# A helical minibinder against the methyltransferase RsmD

A lysine in a surface loop marked one end of the site, offering a positive charge, a long aliphatic stem and an accessible backbone. Beyond it lay a largely hydrophobic stretch of strand and the end of a helix. The target was the 16S rRNA (guanine(966)-N(2))-methyltransferase RsmD from Campylobacterales, and the binder was a 73-residue minibinder that laid two helices across this surface.

Target sequence: MNAGKYKGKKLLLPSLETTRSTKSILKNAFFNSIQAEIHGTHFIEMFGGSGSMGLEALSRGATHAYFIEKDPLAFKILEKNCANIDKIHTLCFNGDAFSELSRVIKIALEPIILYVDPPFSIRKGMDEIYEKIIKTVKKVDSSKVSLMAVEYMSGIHIPENLGNFSLKKTKRFGKSSLAFYI

Starting binder sequence: MSEEEEEEDKEMMAFFRIYMEIMDIAEEEINKLEKKIKRNGGDKEDKKKLEKLEEKLEEFRKIMYDLYNEVFQ

This is the structural model for those sequences.
């Protein structure tokens, strides 16, 4: 964790990360940009991975964090990280994020911050995953989710509107970018 | 949505609300005990009690996931 009540606590990683400094810069910039909004929120990391974003959100003042991870090995690591860092305020769901997200949103309490960092794929596969994300988030109740943040490969087109969400701003961090939807 | 699906969703939401409320209460007890340990210089008996409480919460968390997977999945 980079800041807050869990600063300095380390996560188990499913694989080696060679761009750790770039990812850390993006992570800090994201949380710094939402520091006025994060306190008391429920934070959903749609593609759980190691739990890095949701556990940082708890460290910085979110009340609960929710994670969806379908890969059994990655899920085991995710749950270990959550139990070690904050077993009380974390909920981990082993399932397909596209089918589980609506249930997780019903479980969480407003205001919700939704973080979307889909697994990267070949250029054609990226288009398909973004279309699935668009279909999924169109059903999201924007009265419950006050911010949806989408991490994407820099330079690709992102929509100005996703369901009832409108693109507020983007930030570039080398090969990765953040889109902020409200 | 069918009436059965709406009822299952309500039961699922109630299950997690109860779980989270229990965990909030447990956190309050952990905080009280941690403050006591800090005041008494790290009493061994109090440290054992804290360790046992943490262990039981981990067991409860696992039971919660088992129930969710068996009942609501």
């Amino acid at each position: 964790m980079n800041a807050g009540k869990y600063k300095g606590k380390k996560l188990l990683l499913p694989s080696l990360e060679t761009t750790r400094s770039t990812k850390s810069i993006l992570k800090n910039a994201f949380f710094n940009s939402i520091q006025a909004e994060i306190h008391g929120t429920h934070f959903i990391e749609m593609f759980g991975g190691s739990g890095s974003m949701g556990l940082e959100a708890l460290s910085r003042g979110a009340t609960h964090a929710y994670f969806i991870e379908k890969d059994p090995l990655a899920f085991k690591i995710l749950e270990k990280n959550c139990a070690n860092i904050d077993k009380i305020h974390t909920l981990c769901f082993n399932g397909d994020a596209f089918s589980e997200l609506s249930r997780v949103i019903k479980i969480a309490l407003e205001p919700i911050i939704l973080y979307v960092d889909p697994p990267f794929s070949i250029r054609k596969g990226m288009d398909e995953i973004y279309e699935k994300i668009i279909k999924t988030v169109k059903k999201v109740d924007s009265s419950k989710v006050s911010l949806m943040a989408v991490e994407y490969m820099s330079g690709i087109h992102i929509p100005e509107n996703l369901g009832n969400f409108s693109l507020k701003k983007t930030k570039r961090f080398g090969k990765s970018s953040l889109a902020f939807y409200i | 949505m069918s009436e059965e699906e709406e009822e299952e969703d309500k039961e699922m939401m109630a299950f997690f609300r109860i779980y989270m409320e229990i965990m909030d209460i447990a956190e309050e007890e952990i905080n009280k005990l941690e403050k006591k340990i800090k005041r008494n210089g790290g009493d061994k008996e109090d440290k054992k009690k804290l360790e046992k409480l943490e262990e039981k919460l981990e067991e409860f968390r696992k039971i919660m996931y088992d129930l969710y997977n068996e009942v609501f999945q």

Structures and outcomes alike were computed rather than measured, with each change in binding reflecting how a structure prediction model rated that candidate's interface. Every candidate was made from, and compared with, the baseline, meaning the best design up to that point.

## The central strand and the end of the target helix

The first candidate put leucine in place of the binder's Phe16, and the modelled interface deteriorated. From helix 1, the phenylalanine had rested against target Leu91, Phe93 and Ile107. The mutant could not be placed reliably, but leucine, though still hydrophobic, probably covered less of this patch than the ring had.

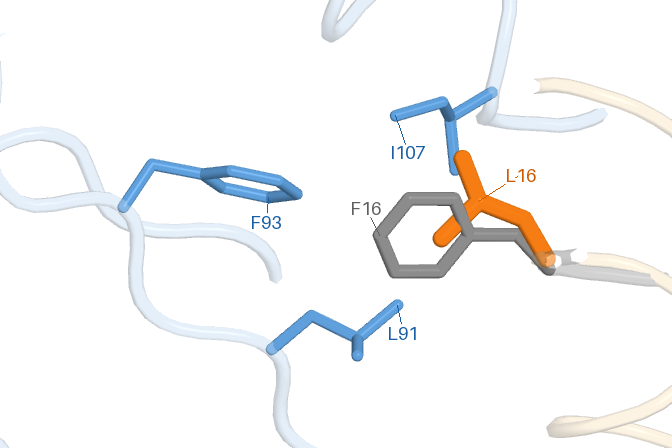
Leucine in place of Phe16, overlaid on the baseline pose, with the old side chain gray, the new one orange and target Leu91, Phe93 and Ile107 blue. In every panel, a dashed line is a polar contact in that particular model; some don't hold up in repeat predictions, and the text doesn't count them.

Glutamine in place of Arg17, together with histidine in place of Phe72, was predicted to diminish binding sharply. Arg17, on helix 1, had hydrogen-bonded to the backbone of target Lys106 and Ile107 and leaned on Leu109. The backbone of Phe72, in the binder's tail, had bonded to target Arg103. The new contacts were uncertain, and the loss could not be assigned to either mutation.

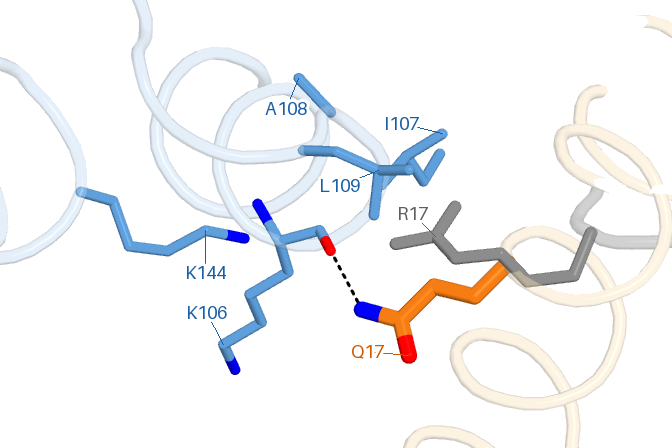
Glutamine in place of Arg17, beside target Lys106, Ile107, Ala108 and Leu109.

## The Lys87 loop

With glutamine in place of Arg61, the modelled interface deteriorated severely. This arginine had reached from binder helix 2 to lie against target Lys87, hydrogen-bonding to the backbone of Lys87 and Thr90 and to the Thr90 side chain. No dependable pose emerged for glutamine, which is shorter and neutral and presumably could not reproduce that network.

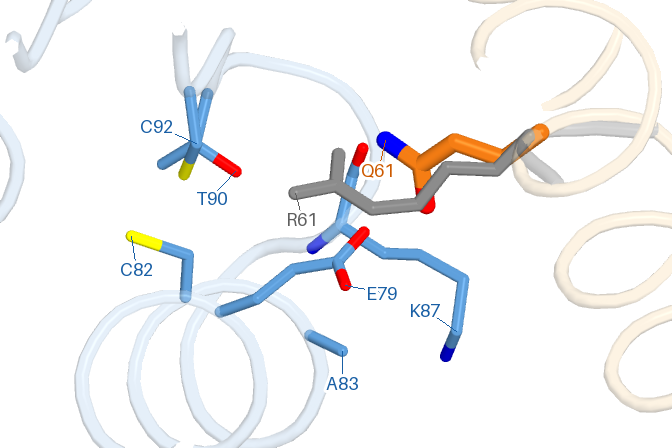
Glutamine in place of Arg61, superimposed on the baseline near target Lys87 and Thr90.

The next candidate combined arginine in place of Asp24 with isoleucine in place of Arg61, and predicted binding fell steeply. Asp24, on helix 1, had only grazed target His89. An isoleucine side chain can make none of the hydrogen bonds of Arg61, which fitted the glutamine result, although with the pose unresolved and both mutations present, position 24 could also have contributed.

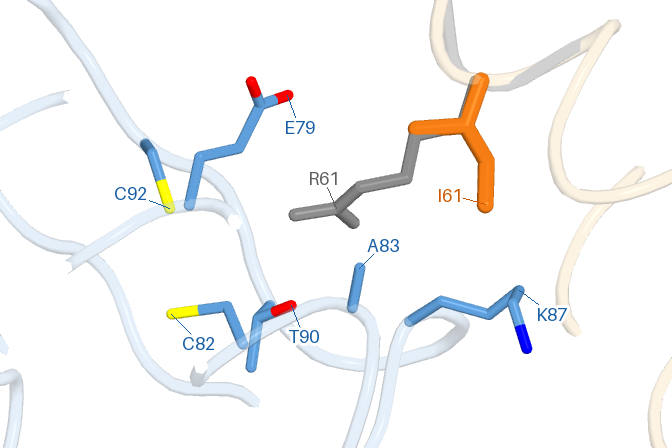
Isoleucine in place of Arg61, set on the baseline pose beside target Lys87, Thr90 and Cys92.

Valine in place of Met23 and glutamine in place of Glu54 were together predicted to diminish binding. Met23, on helix 1, had packed against target Ile88, while Glu54, on helix 2, had formed a salt bridge with target Lys87. The model did not settle on an arrangement; valine's shorter reach, the missing charge or both may have been responsible.

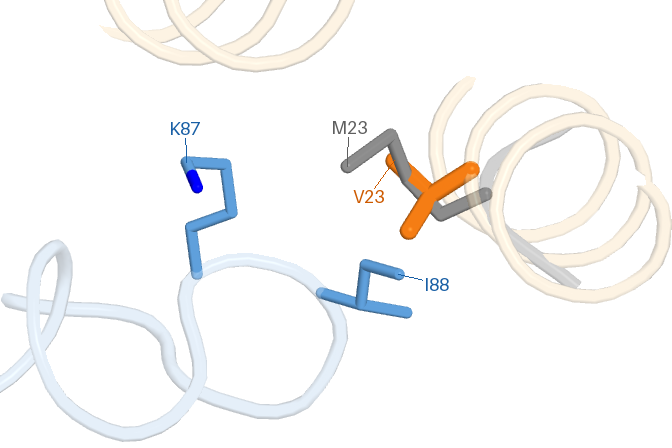
Valine in place of Met23, overlaid on the baseline next to target Lys87 and Ile88.

## The two ends of the site

When tyrosine was put in place of Met1 and glutamate in place of Asp9, the modelled interface deteriorated greatly. Met1, at the binder's tip, had hardly met target Lys106, whereas Asp9, on helix 1, had made a salt bridge with it. Glutamate kept the charge, and no trustworthy pose was available to explain the loss.

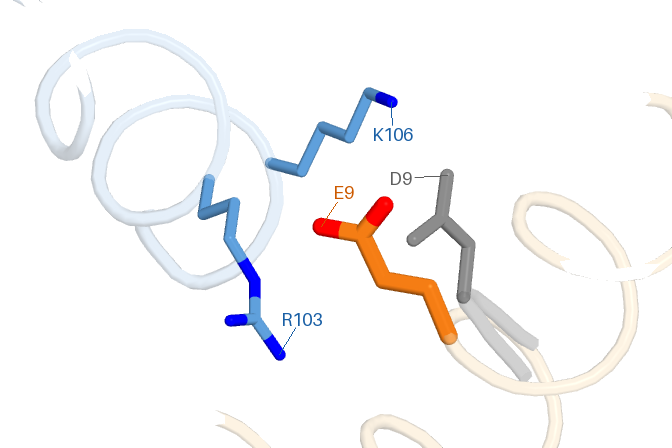
Glutamate in place of Asp9, shown on the baseline pose with target Arg103 and Lys106.

Arginine in place of Met23, paired with tryptophan in place of Leu57, was expected to diminish binding substantially. Met23 had given target Ile88 a nonpolar partner, and Leu57, on helix 2, had just brushed target Lys87. The new side chains could not be located with confidence, but either a charge beside the isoleucine or extra bulk beside the loop could have been disruptive.

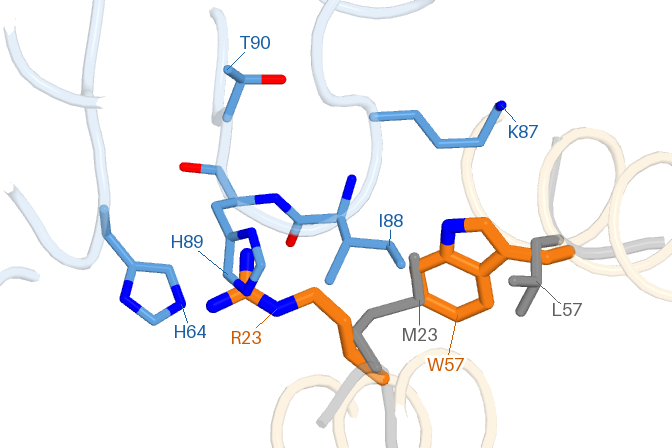
Arginine in place of Met23 and tryptophan in place of Leu57, superimposed on the baseline near target Lys87, Ile88 and His89.

## The surface beneath binder helix 1

Asparagine in place of Phe16 came with tryptophan in place of Glu27, and the modelled interface deteriorated markedly. Glu27 had lain against target Ile88 and hydrogen-bonded to His89. A small polar amide seemed a poor substitute for Phe16 on the hydrophobic patch, and tryptophan might have crowded the loop, but the pose was uncertain and the effects were inseparable.

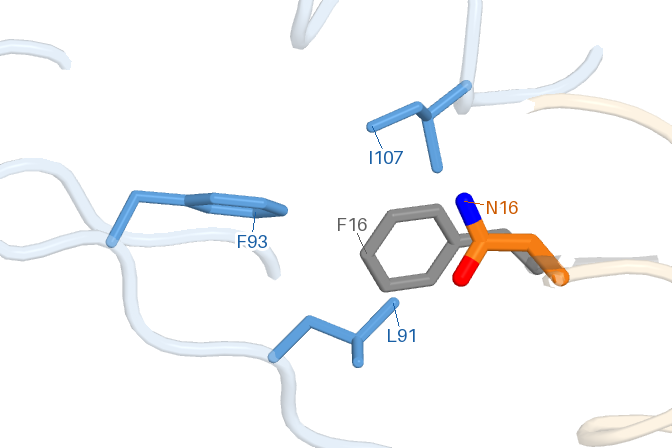
Asparagine in place of Phe16, overlaid on the baseline among target Leu91, Phe93 and Ile107.

Phenylalanine in place of Met12 was predicted to diminish binding strongly. The methionine had nestled against Arg103 and Ile107 of the target helix. No reliable contacts could be read for the ring, but hydrophobicity alone was apparently not enough at this position.

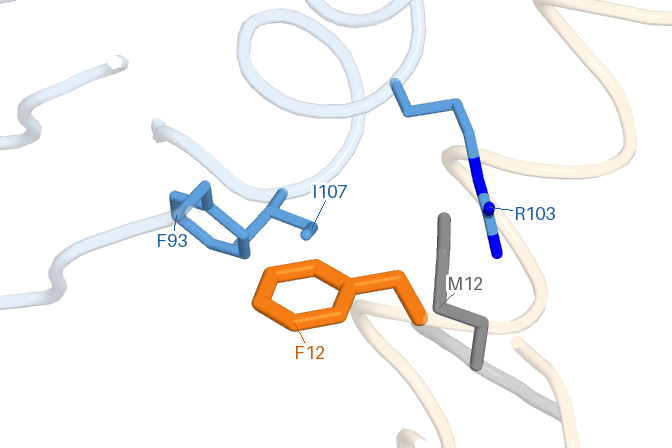
Phenylalanine in place of Met12, set on the baseline pose by target Phe93, Arg103 and Ile107.

With alanine in place of Met12, the modelled interface also deteriorated sharply, leaving no well-defined pose. A methyl group would be expected to fall short of target Arg103 and Ile107. Taken with the phenylalanine result, this suggested that the spot suited a side chain both long and pliable.

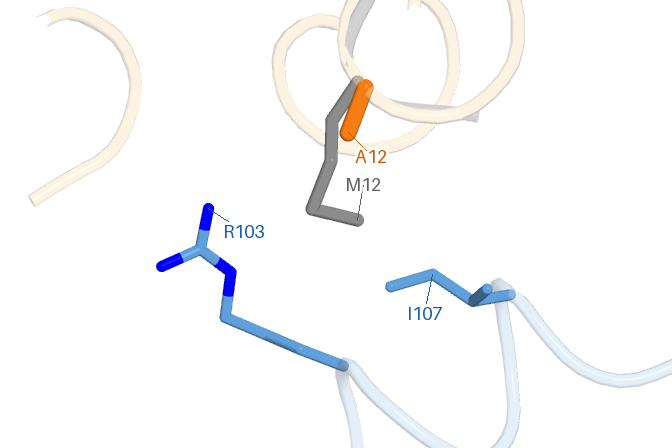
Alanine in place of Met12, superimposed on the baseline opposite target Arg103 and Ile107.

## The polar rim

Tryptophan in place of Arg17, along with aspartate in place of Glu58, brought a large drop in predicted binding. Glu58, on helix 2, had made only glancing contact with target Ala83 and Lys87. Losing the hydrogen bonds from Arg17 to the target backbone was a plausible cause, though this candidate neither isolated that mutation nor gave a dependable structure.

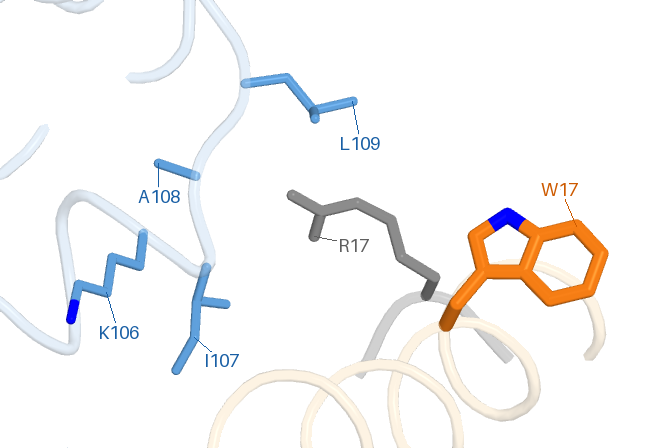
Tryptophan in place of Arg17, overlaid on the baseline beside target Lys106, Ile107 and Leu109.

Leucine in place of Glu27 made the modelled interface deteriorate severely. Leucine might in principle have packed against target Ile88, but it could not keep the hydrogen bond to His89, and its placement was unclear. The position may have preferred a polar side chain, or had no room for leucine's branched shape.

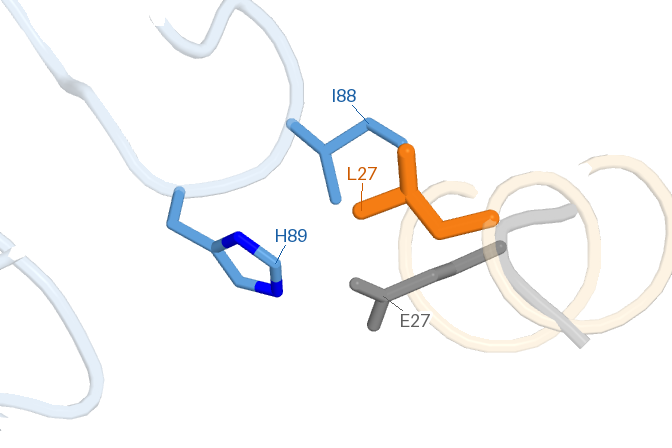
Leucine in place of Glu27, shown on the baseline pose with target Ile88 and His89.

Histidine in place of Glu58 was predicted to diminish binding greatly. The glutamate's marginal contacts with target Ala83 and Lys87 did not explain so large an effect, and the mutant's pose was unreliable. Removing a negative charge near the lysine was one possible reason.

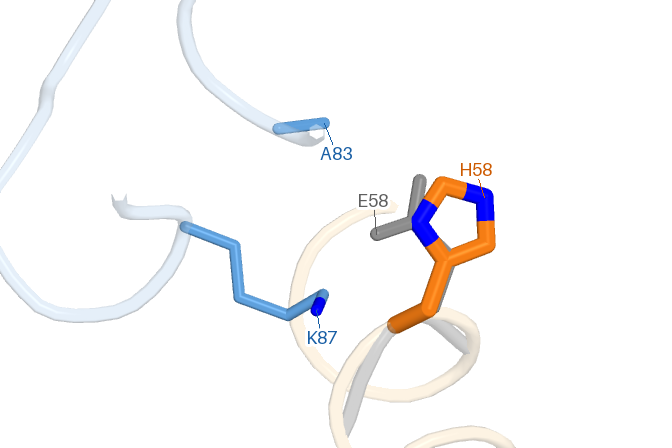
Histidine in place of Glu58, superimposed on the baseline near target Ala83 and Lys87.

With valine in place of Arg17, the modelled interface deteriorated steeply. The new contacts were undefined, but a valine side chain cannot hydrogen-bond to the backbone of target Lys106 and Ile107. This mutation stood alone, so it supported a role for the arginine itself, whose charged tip suits the exposed carbonyls at the end of a helix.

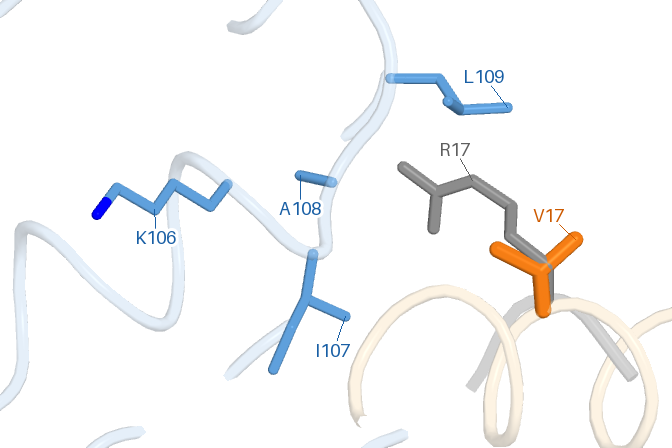
Valine in place of Arg17, set on the baseline pose by target Lys106, Ile107 and Leu109.

Glutamate in place of Asp9, now on its own, was predicted to diminish binding sharply. It was therefore enough to cause a large loss without the tyrosine at position 1. The salt bridge to target Lys106 may have depended on aspartate's shorter reach, although the mutant complex was too uncertain to confirm this.

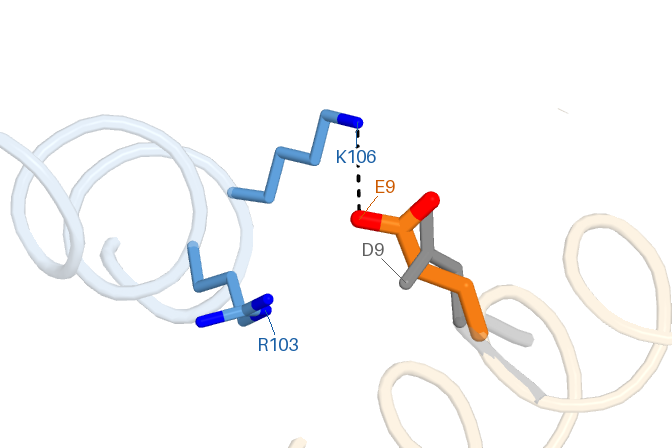
Glutamate in place of Asp9, near target Arg103 and Lys106.

## Around Ile88 and the neighbouring strands

Serine in place of Glu27 was combined with aspartate in place of Glu58, and the modelled interface improved. Ser27 stayed against target Ile88 but gave up the hydrogen bond to His89. Asp58 packed against target Lys87 and formed a salt bridge that the glutamate had not made. Elsewhere, binder Tyr19 lost its contact with target Leu91.

Both mutations were carried into the new baseline. The salt bridge was an attractive explanation, but neither mutation was tested alone. In hindsight, the His89 bond was dispensable in this setting, and the earlier loss with Trp17 and Asp58 more likely came from the tryptophan.

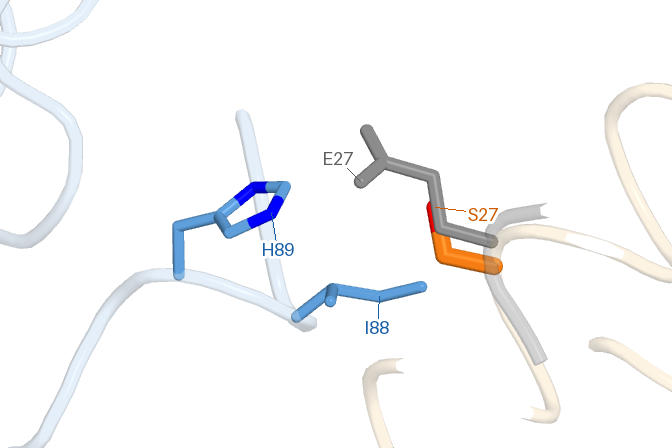
Serine in place of Glu27, beside target Ile88 and His89.

On that baseline, serine in place of Met23 was expected to diminish binding drastically. The candidate had no clear binding pose, and a small hydroxyl side chain probably could not cover target Ile88 as methionine had. A need for nonpolar reach also fitted the earlier valine and arginine candidates.

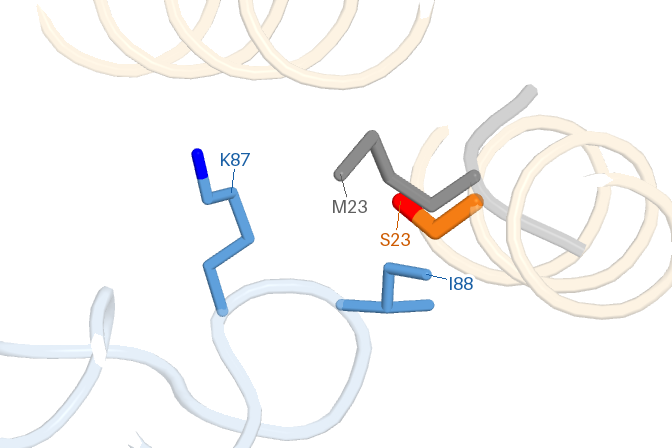
Serine in place of Met23, next to target Lys87 and Ile88.

Tyrosine in place of Met20 was predicted to boost binding greatly. This helix 1 methionine had touched target His64 in the starting design and Ile107 in the current baseline. The tyrosine packed against target His42, His64, Tyr66, Ile107 and Leu109, and hydrogen-bonded to Tyr66 and the Ile107 backbone, while binder Arg17 lost its own bond to that backbone. A broad ring with a polar tip appeared to suit this partly aromatic, partly polar recess, linking the strands to the end of the helix. The mutation was kept.

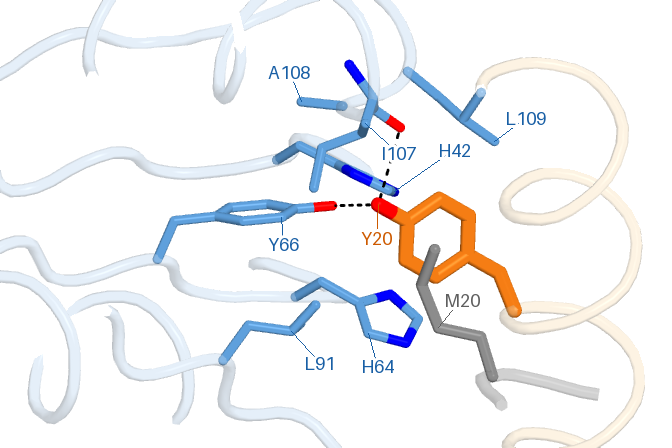
Tyrosine in place of Met20, among target His42, His64, Tyr66, Ile107 and Leu109.

## The interface as a whole

The best design carried Tyr20, Ser27 and Asp58, and its interface was confidently modelled and greatly improved over the starting one.

Final binder sequence: MSEEEEEEDKEMMAFFRIYYEIMDIASEEINKLEKKIKRNGGDKEDKKKLEKLEEKLDEFRKIMYDLYNEVFQ

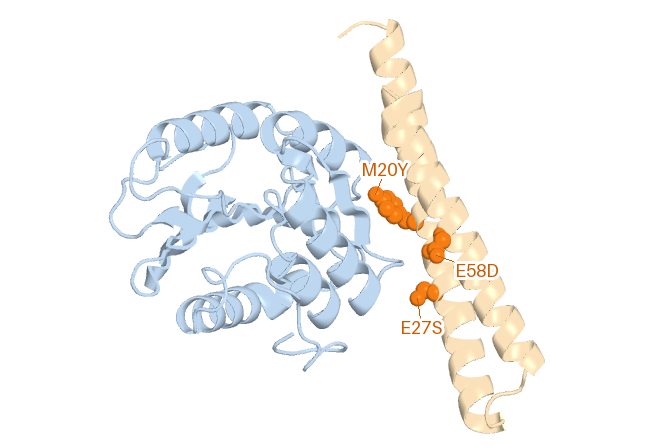
The final complex, with the target pale blue, the binder pale orange and the mutated side chains Tyr20, Ser27 and Asp58 as orange spheres.

The predictions favored a binder with a closely fitted nonpolar face: a phenyl ring at position 16 over target Leu91 and Ile107, a flexible methionine at 12 against Arg103 and Ile107, and another at 23 against Ile88. The clearest gain came from tyrosine at 20, which both packed and hydrogen-bonded beside target Tyr66. Binder Met64, Tyr65 and Tyr68 covered the target strand from Leu91 to Phe93, though they were never varied.

Around that core, the predictions favored aspartate at 9 for target Lys106, arginine at 17 near Leu109, and arginine at 61 for the backbone of the Lys87 loop. Aspartate at 58, paired with Lys87, was favored in combination with a small polar serine at 27. They argued against replacing either arginine, shrinking the nonpolar side chains at 12, 16 or 23, and introducing phenylalanine at 12, leucine at 27 or histidine at 58. Even lengthening the acid at 9 was costly in the model, so this target appeared to want side chains matched in reach as well as in chemistry.